# Varying an antibody Fv against a peptidyl-prolyl cis-trans isomerase

An arginine stood on a helix of the target, a peptidyl-prolyl cis-trans isomerase, offering a charged tip for polar partners and a long stem for packing. The binder facing it was an antibody Fv. All structures and binding effects described here were computed, and none was measured.

Target sequence: MASSGARRGGEEEVRASHILIKHEGSRRRASWRDPEGRVIAATTRDAAAARLRALRADILEGRARFADVAAAHSDCSSAKRGGDLGRFGRGQMQKPFEEATFALKVGEISDIVYTDSGVHIILRTG

Starting Fv: VH: QVQLVQSGAEVKKPGASVKVSCKGSGYSIGYHAIHWVRQAPGQRLEWIGEIYDEIGFIKYNQKFKGRVTLTVDISASTAYMELSSLRSEDTAVYYCARDEYLSRISGLDIWGQGTLVTVSS VL: DVVMTQSPLSLPVTPGEPASISCRSSQSLLTSEGNILLNWYLQKPGQSPQLLIYGASNRFSGVPDRFSGSGSGTDFTLKISRVEAEDVGVYYCMQNLYLPHTFGQGTKVEIK

Co-folded model of the target and the binder:
């Protein structure tokens, strides 16, 4: 079980869920919950991050479950799966997302992660 | 009503590339992951990979790493799979399929009609 | 890779009789949330696969109630209570928890 190889990331897999809030700077400025992108276009990056920090606090303090917050708020259609993205390895996700996820322990929730897609929090589930 | 329509059959020589298209209609293709699955004659279905263009997310079977490229053109409502350095073993029917969320569980609910790719010298 | 093993590989049936197909996974397909990531597909002759059962036991929309799925962990069963002529084809189980996602060998159901 214990691994001595710190450089085995290429074969290593994780499982994660996430919550994505898009903003005016997102690569794709529309989502399943805002198909015309009107709300996204009016949302600054800082506003998206602030909103997501508040949601993260709700989760960490036990007021809400990650999957329910994802279903209610996430701009990724994985919201319909409670934010679940399934398993992935290195080279299969945007680099900031990948690095943040591999740094998490199972059960841990990341701080705000910034990608071209928007702002995320990530829950590592496996 | 909701459909995935694939490009026609291809005959290729070893070492060439093939690009199969998968056009979605009746829904917005950018809001679902698209999976690619192949079936060689007499063989089981084999998962190639999936693309979730909305978040720049591509998972693939490591067997195909370096040879397969998955892309989506949202404006054309079309997903593409390109497979390079073709070998005779790549002869198969190639399917695209939509990943739908069913009570928080995923399933491939809509499949394209399949594209036969034949690799022969 | 997670190995999915189906039995039998060939299943000739008499119309009106039951059929049962086994699928075994080399790894547990149960998530920490209690979901089972095992789906069943039917590929009728000359057609693309179609989704029958998701999450081991849930019938997809429009699938007749003569189809049922069960199982947990590593052992799964698809049952057809009364086989009809339209049920012929190859049945595949698929796991989508581990990468790569993998299918069983298929079970060819045909009328005797």
């Amino acid at each position: 079980m214990a691994s001595s190889g710190a450089r085995r990331g290429g074969e290593e897999e994780v499982r994660a869920s996430h919550i994505l809030i898009k903003h005016e700077g997102s690569r794709r400025r529309a989502s399943w919950r805002d198909p015309e992108g009107r709300v996204i276009a009016a949302t600054t990056r800082d506003a998206a991050a602030a909103r997501l920090r508040a949601l993260r606090a709700d989760i960490l303090e036990g007021r809400a479950r990650f999957a329910d917050v994802a279903a209610a708020h996430s701009d990724c259609s994985s919201a319909k799966r409670g934010g679940d993205l399934g398993r992935f390895g290195r080279g299969q996700m945007q680099k900031p997302f990948e690095e943040a996820t591999f740094a998490l322990k199972v059960g841990e929730i990341s701080d705000i992660v910034y990608t071209d897609s928007g702002v995320h929090i990530i829950l590592r589930t496996g | 009503q909701v459909q995935l329509v694939q490009s026609g059959a291809e005959v290729k020589k070893p070492g060439a590339s093939v690009k199969v298209s998968c056009k979605g209609s009746g829904y917005s293709i950018g809001y679902h992951a698209i999976h690619w699955v192949r079936q060689a004659p007499g063989q089981r279905l084999e998962w190639i990979g999936e693309i979730y263009d909305e978040i720049g997310f591509i998972k693939y079977n490591q067997k195909f790493k370096g040879r397969v490229t998955l892309t989506v053109d949202i404006s054309a409502s079309t997903a593409y799979m390109e497979l390079s350095s073709l070998r005779s073993e790549d002869t198969a029917v190639y399917y695209c399929a939509r990943d739908e969320y069913l009570s928080r569980i995923s399933g491939l609910d809509i499949w394209g009609q399949g594209t036969l790719v034949t690799v022969s010298s | 890779d997670v190995v999915m093993t189906q039995s039998p590989l060939s299943l000739p049936v008499t119309p009106g009789e039951p059929a049962s197909i086994s699928c075994r996974s080399s790894q547990s397909l149960l998530t920490s949330e209690g979901n089972i990531l095992l789906n069943w597909y039917l590929q009728k002759p000359g057609q693309s696969p179609q989704l029958l059962i998701y999450g081991a036991s849930n019938r997809f929309s429009g699938v007749p109630d003569r189809f049922s799925g069960s199982g947990s962990g590593t052992d799964f069963t698809l049952k057809i209570s009364r086989v009809e002529a339209e049920d012929v084809g190859v049945y595949y189980c698929m796991q989508n928890l581990y990468l790569p996602h993998t299918f069983g060998q298929g079970t060819k159901v045909e009328i005797k």

Residues are numbered sequentially along each chain, without an antibody numbering scheme. Each round was compared with the template, meaning the best design up to that point.

## Round 1: heavy-chain Phe57Met

Heavy-chain Phe57, in CDR-H2, rested against target Leu85, Phe88, Gln92 and Met93. As long as Phe57Met was included, the Fv was predicted to outbind the starting design by a wide margin, and this variant became the template.

The methionine kept only the contact with target Met93, which heavy-chain Ile55 now also reached at the expense of target Cys76. A flexible side chain may have suited this hydrophobic patch better than a rigid ring, even though it touched less of it.

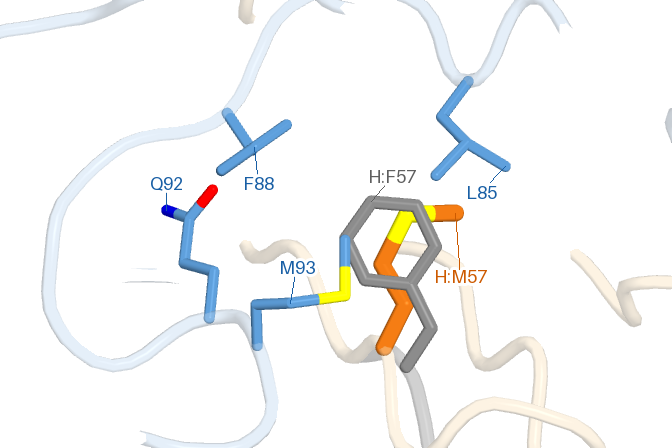
Heavy-chain Phe57Met is shown with the old side chain in gray, the new one in orange, and target Leu85, Phe88, Gln92 and Met93 in blue. Only one of the repeated predictions is pictured each time, with dashes for its possible hydrogen bonds; the text follows the consensus of the predictions, so the two can differ.

## Round 2: heavy-chain Ile105Asp

Heavy-chain Ile105, in CDR-H3, only grazed the helical arginine, target Arg81. After Ile105Asp, the modelled Fv held on to the target about as tightly as the template did, and the mutation was set aside.

The aspartate stayed just as peripheral, while heavy-chain Asp99 lost its salt bridge to target Arg81. Placing an opposite charge nearby was evidently not enough to create an ion pair.

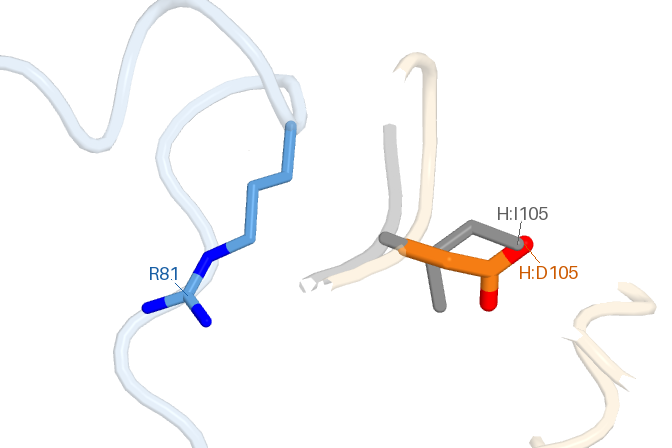
Heavy-chain Ile105Asp is shown beside target Arg81.

## Round 3: heavy-chain Ile58Gly

Heavy-chain Ile58, in CDR-H2, shared a backbone-to-backbone hydrogen bond with target Gln92. Our model suggested that Ile58Gly severely hindered recognition of the target, so the template stood.

Glycine preserved that bond, but others disappeared, including a backbone hydrogen bond between heavy-chain Glu54 and target Arg27. A beta-branched residue restricts the backbone and glycine frees it, so the isoleucine probably helped hold the loop in shape.

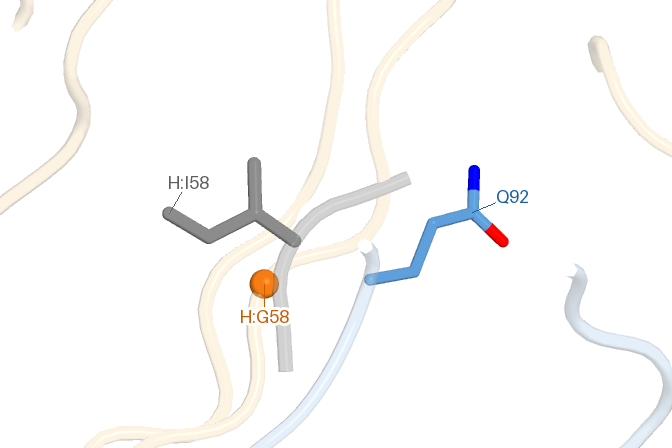
Heavy-chain Ile58Gly is shown with target Gln92.

## Round 4: light-chain Leu97Lys

Light-chain Leu97, in CDR-L3, made glancing contact with target Arg15 and Arg87. With Leu97Lys in place, the target was predicted to be engaged far worse than by the template, and leucine was retained.

The lysine brushed only target Arg87. Changes spread to the other chain, where heavy-chain Tyr101 lost target Ser77 and heavy-chain Asp99 lost target Arg81. A positive charge near the target's arginines may have been repelled, unsettling the neighboring loops.

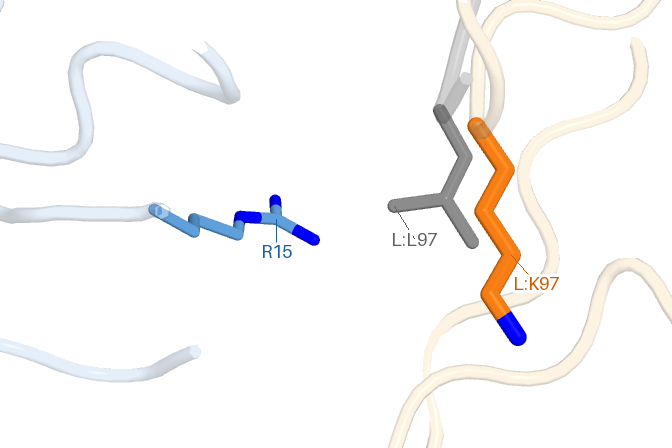
Light-chain Leu97Lys is shown with target Arg15.

## Round 5: heavy-chain Arg104Glu

Heavy-chain Arg104, in CDR-H3, formed a salt bridge with target Asp68 and lay against target Arg81, close to the like charge of target Arg65. Swapped into the template, Arg104Glu impaired computed binding and was dropped.

The glutamate scarcely reached target Arg81 and had no salt bridge. Losing both packing and charge pairing probably outweighed any relief from repulsion by target Arg65.

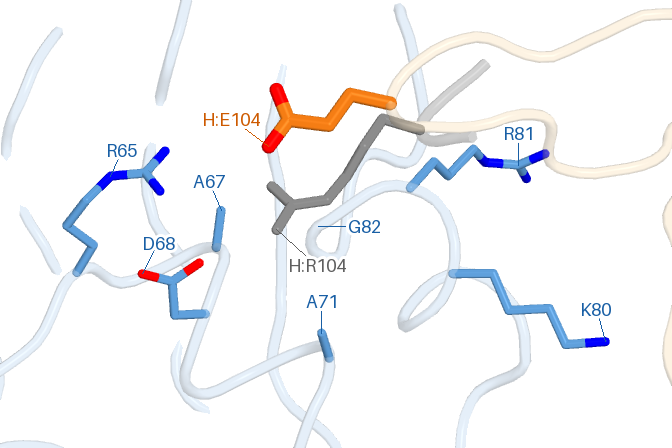
Heavy-chain Arg104Glu is shown among target residues including Arg65, Asp68 and Arg81.

## Round 6: light-chain Leu97Thr

This mutation replaced light-chain Leu97, at the fringe of target Arg15 and Arg87, with a small polar residue. Should Leu97Thr be made, the prediction ran, recognition of the target would deteriorate. The template was unchanged.

Threonine kept the same faint contacts, and light-chain Ser32 even gained a hydrogen bond to the backbone of target Thr125, so the contacts did not explain the decline. Taken with the lysine result, it suggested that leucine's hydrophobic bulk supported the Fv's own loops.

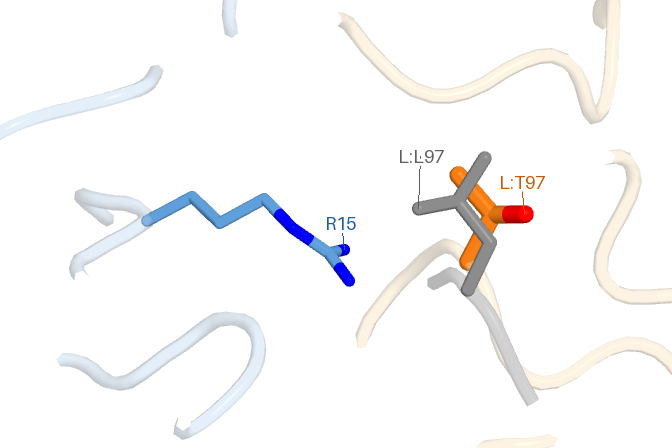
Light-chain Leu97Thr is shown near target Arg15.

## Round 7: heavy-chain Lys59Leu and light-chain Tyr98Ala

Heavy-chain Lys59, in CDR-H2, hydrogen-bonded to the backbone of target Leu85 and Arg87 and leaned on target Gln92. Light-chain Tyr98, in CDR-L3, lay against target Arg87. As long as Lys59Leu and Tyr98Ala were included, the Fv was expected to fall far short of the template, and neither was kept.

The variant could not be placed reliably on the target, leaving its contacts unknown. Leucine's side chain cannot donate hydrogen bonds and alanine lacks a ring for packing, so either mutation, or both, could have been responsible.

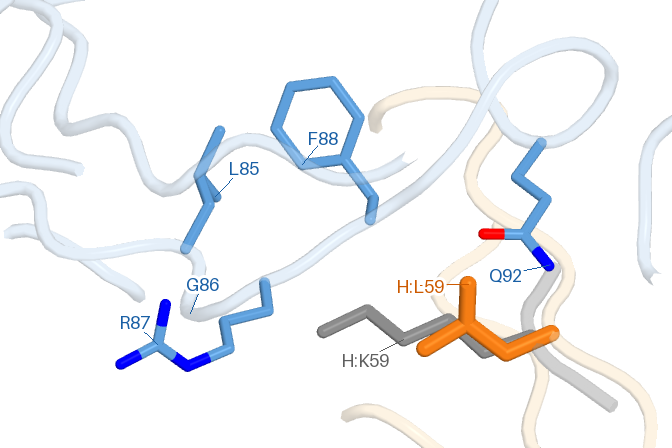
Heavy-chain Lys59Leu is shown with target Leu85, Gly86, Arg87, Phe88 and Gln92.

## Round 8: heavy-chain Tyr101Leu

Heavy-chain Tyr101, in CDR-H3, lay across Ser77, Lys80 and Arg81 on the target helix. After Tyr101Leu, the Fv was predicted to hold the target more loosely than the template did, so tyrosine stayed.

Leucine still met target Lys80 and Arg81 but no longer reached Ser77. Its shorter, branched shape may have followed the helix surface less well.

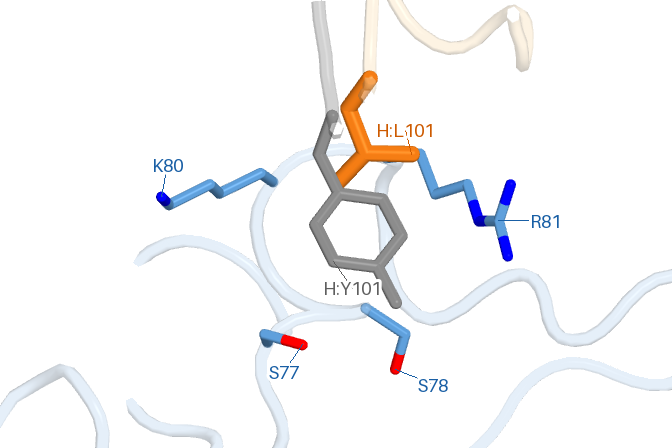
Heavy-chain Tyr101Leu is shown with target Ser77, Ser78, Lys80 and Arg81.

## Round 9: light-chain Leu99Thr

Light-chain Leu99, in CDR-L3, nestled against target Glu13 and Arg87. Our model suggested that Leu99Thr greatly hindered recognition of the target, and the mutation was discarded.

Threonine hardly reached either residue, and heavy-chain Ile55 lost contact with target Met93. Charged side chains have hydrocarbon stems, and leucine probably covered these in a way that the smaller, more polar threonine could not.

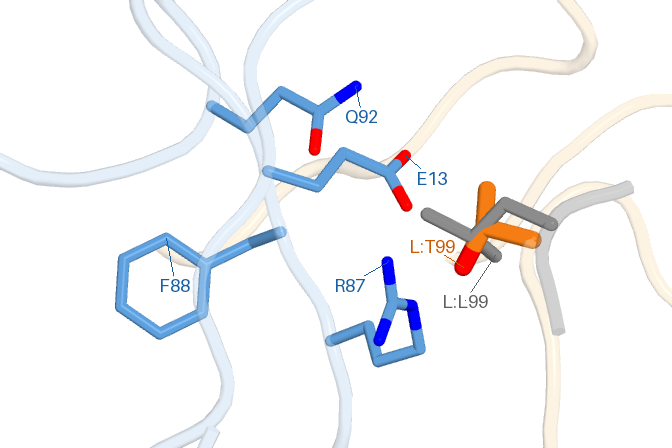
Light-chain Leu99Thr is shown with target Glu13, Arg87, Phe88 and Gln92.

## Round 10: heavy-chain Arg104Tyr

In the template, heavy-chain Arg104 still paired with target Asp68 and rested on target Arg81. With Arg104Tyr in place, the modelled target was engaged about as well as by the template, which was retained.

Tyrosine gave up the salt bridge but settled against target Lys80, Arg81 and Gly82, adding a backbone-to-backbone hydrogen bond with Lys80. Farther off, heavy-chain Tyr31 gained contacts while heavy-chain Asp53 lost its salt bridge to target Arg28. Broader packing apparently offset the lost charge pairing, a compensation that glutamate had lacked.

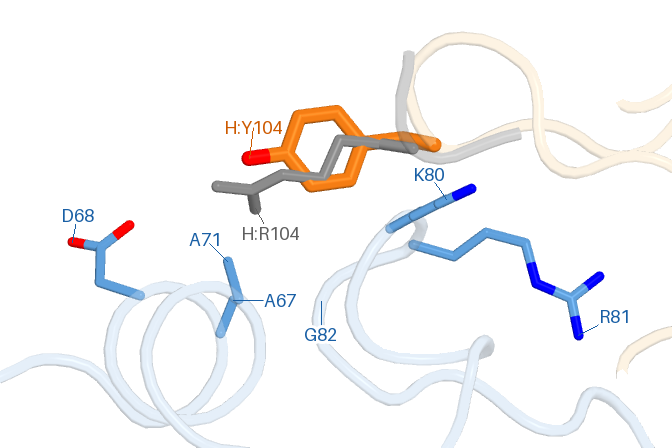
Heavy-chain Arg104Tyr is shown among target residues including Asp68, Lys80, Arg81 and Gly82.

## Round 11: heavy-chain Arg104Lys and light-chain Leu99Tyr

These mutations altered heavy-chain Arg104, the partner of target Asp68 and Arg81, and light-chain Leu99, which touched target Glu13 and Arg87. Swapped into the template together, Arg104Lys and Leu99Tyr sharply impaired predicted binding, and both were left behind.

No dependable model of the complex emerged. Lysine conserved the charge, whereas tyrosine added bulk at a position already sensitive to change. Crowding in the light chain was therefore plausible, although neither mutation was tested alone.

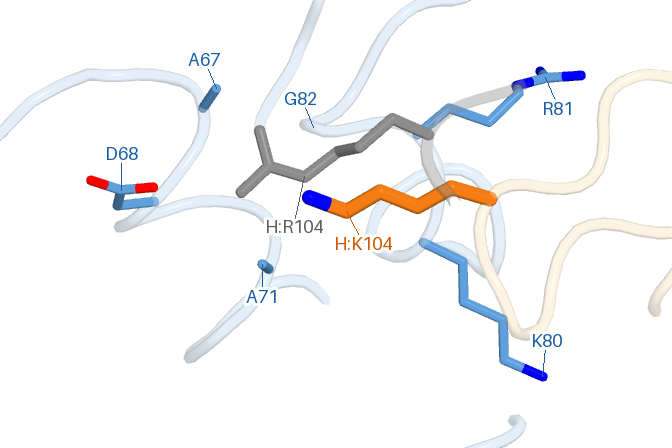
Heavy-chain Arg104Lys is laid onto the template's pose, near target residues including Asp68, Lys80 and Arg81.

## Round 12: heavy-chain Lys59Tyr

Here heavy-chain Lys59, which bonded to the backbone of target Leu85 and Arg87 and touched Gln92, was changed on its own. Should Lys59Tyr be made, recognition of the target was expected to deteriorate steeply, so lysine remained.

The variant's position on the target was too uncertain to assign contacts. Lysine's flexible arm and ammonium tip can bridge backbone carbonyls, which neither tyrosine nor leucine could readily mimic. That inference fitted both this round and round 7.

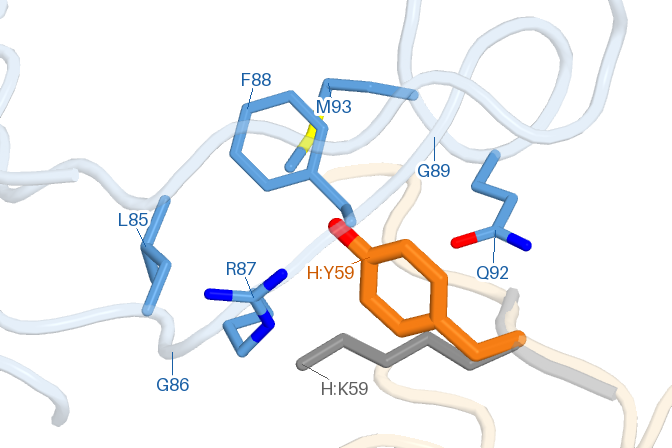
Heavy-chain Lys59Tyr is laid onto the template's pose, near target residues including Leu85, Arg87 and Gln92.

## Round 13: heavy-chain Tyr31Phe

Heavy-chain Tyr31, in CDR-H1, touched target Ser31 and made a backbone hydrogen bond to target Ser77. As long as Tyr31Phe was included, the Fv was predicted to track the template closely, and the mutation was not adopted.

Phenylalanine kept the backbone bond and spread over target Ala30, Ser31, Trp32 and Pro35, while heavy-chain Asp99 lost its salt bridge to target Arg81. The hydroxyl seemed dispensable, and wider contact brought no net gain.

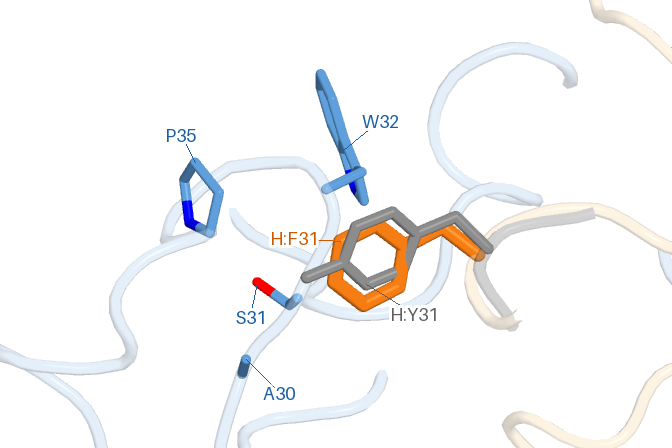
Heavy-chain Tyr31Phe is shown with target Ala30, Ser31, Trp32 and Pro35.

## Round 14: heavy-chain Gly30Ala and Tyr101Met

Heavy-chain Gly30, in CDR-H1, skimmed target Arg28, while heavy-chain Tyr101 covered target Ser77, Lys80 and Arg81. After Gly30Ala and Tyr101Met, the modelled Fv held on more tightly than the template did, and both mutations were carried forward.

Alanine made no lasting target contact. Methionine touched target Arg81 and, unlike leucine, Ser77. Heavy-chain Arg104 lost both its salt bridge to target Asp68 and its proximity to target Arg65. Alanine may have steadied its loop, or methionine may have fitted the helix better, but their contributions could not be separated.

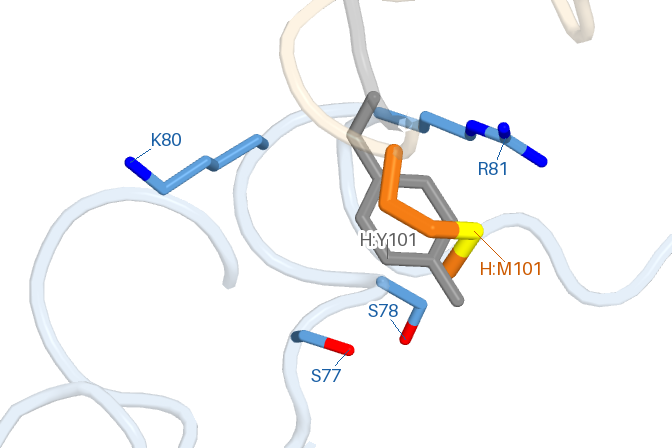
Heavy-chain Tyr101Met is shown with target Ser77, Ser78, Lys80 and Arg81.

## Round 15: heavy-chain Ser106Tyr

Heavy-chain Ser106, in CDR-H3, only just reached target Arg81. Our model suggested that Ser106Tyr enhanced recognition of the target, and the variant became the template.

The tyrosine lay against target Arg81 and hydrogen-bonded to target Asp84, and heavy-chain Leu102 gained contact with target Ser77. A long aromatic side chain with a polar tip probably spanned a gap that serine had left. This apparently outweighed the new proximity of light-chain Glu33 to the like-charged target Asp84.

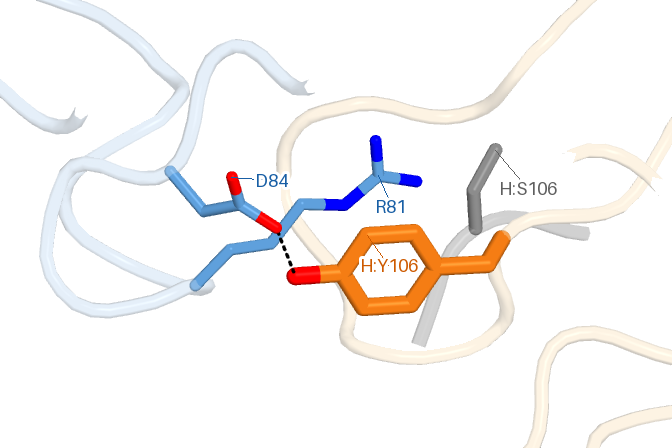
Heavy-chain Ser106Tyr is shown with target Arg81 and Asp84.

## The best design and what the target favored

The best design came from round 15 and carried heavy-chain Gly30Ala, Phe57Met, Tyr101Met and Ser106Tyr, with the light chain unchanged. It was predicted to bind far better than the start, and its interface was modelled with confidence.

Final Fv: VH: QVQLVQSGAEVKKPGASVKVSCKGSGYSIAYHAIHWVRQAPGQRLEWIGEIYDEIGMIKYNQKFKGRVTLTVDISASTAYMELSSLRSEDTAVYYCARDEMLSRIYGLDIWGQGTLVTVSS VL: DVVMTQSPLSLPVTPGEPASISCRSSQSLLTSEGNILLNWYLQKPGQSPQLLIYGASNRFSGVPDRFSGSGSGTDFTLKISRVEAEDVGVYYCMQNLYLPHTFGQGTKVEIK

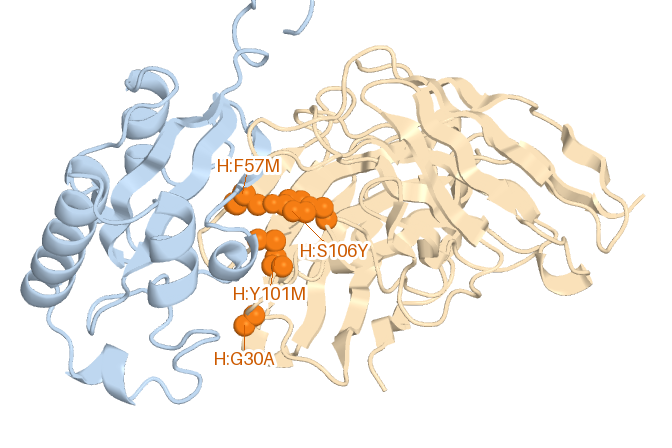
The whole final complex is shown with the target in pale blue, the Fv in pale orange, and side chains that differ from the start as orange spheres.

In CDR-H2, the predictions favored flexible methionine over phenylalanine at heavy-chain 57, against target Met93. They also favored isoleucine over glycine at heavy-chain 58, and a lysine at heavy-chain 59 to bond with the target backbone. In CDR-L3, they preferred hydrophobic leucines at light-chain 97 and 99, the latter against target Glu13 and Arg87.

Around target Arg81, the predictions favored a tyrosine at heavy-chain 106 that could both pack and hydrogen-bond, and accepted arginine or tyrosine at heavy-chain 104. Methionine at heavy-chain 101 was supported only in combination with alanine at heavy-chain 30. Either aromatic residue tested served at heavy-chain 31.

The changes to avoid, by the same predictions, were glycine at heavy-chain 58, tyrosine at 59, leucine at 101 and glutamate at 104, along with lysine or threonine at light-chain 97 and threonine at light-chain 99. Although the site was rich in arginines, the acidic residues introduced near target Arg81 brought no predicted gain, and side chains able to lie against that arginine generally looked more promising.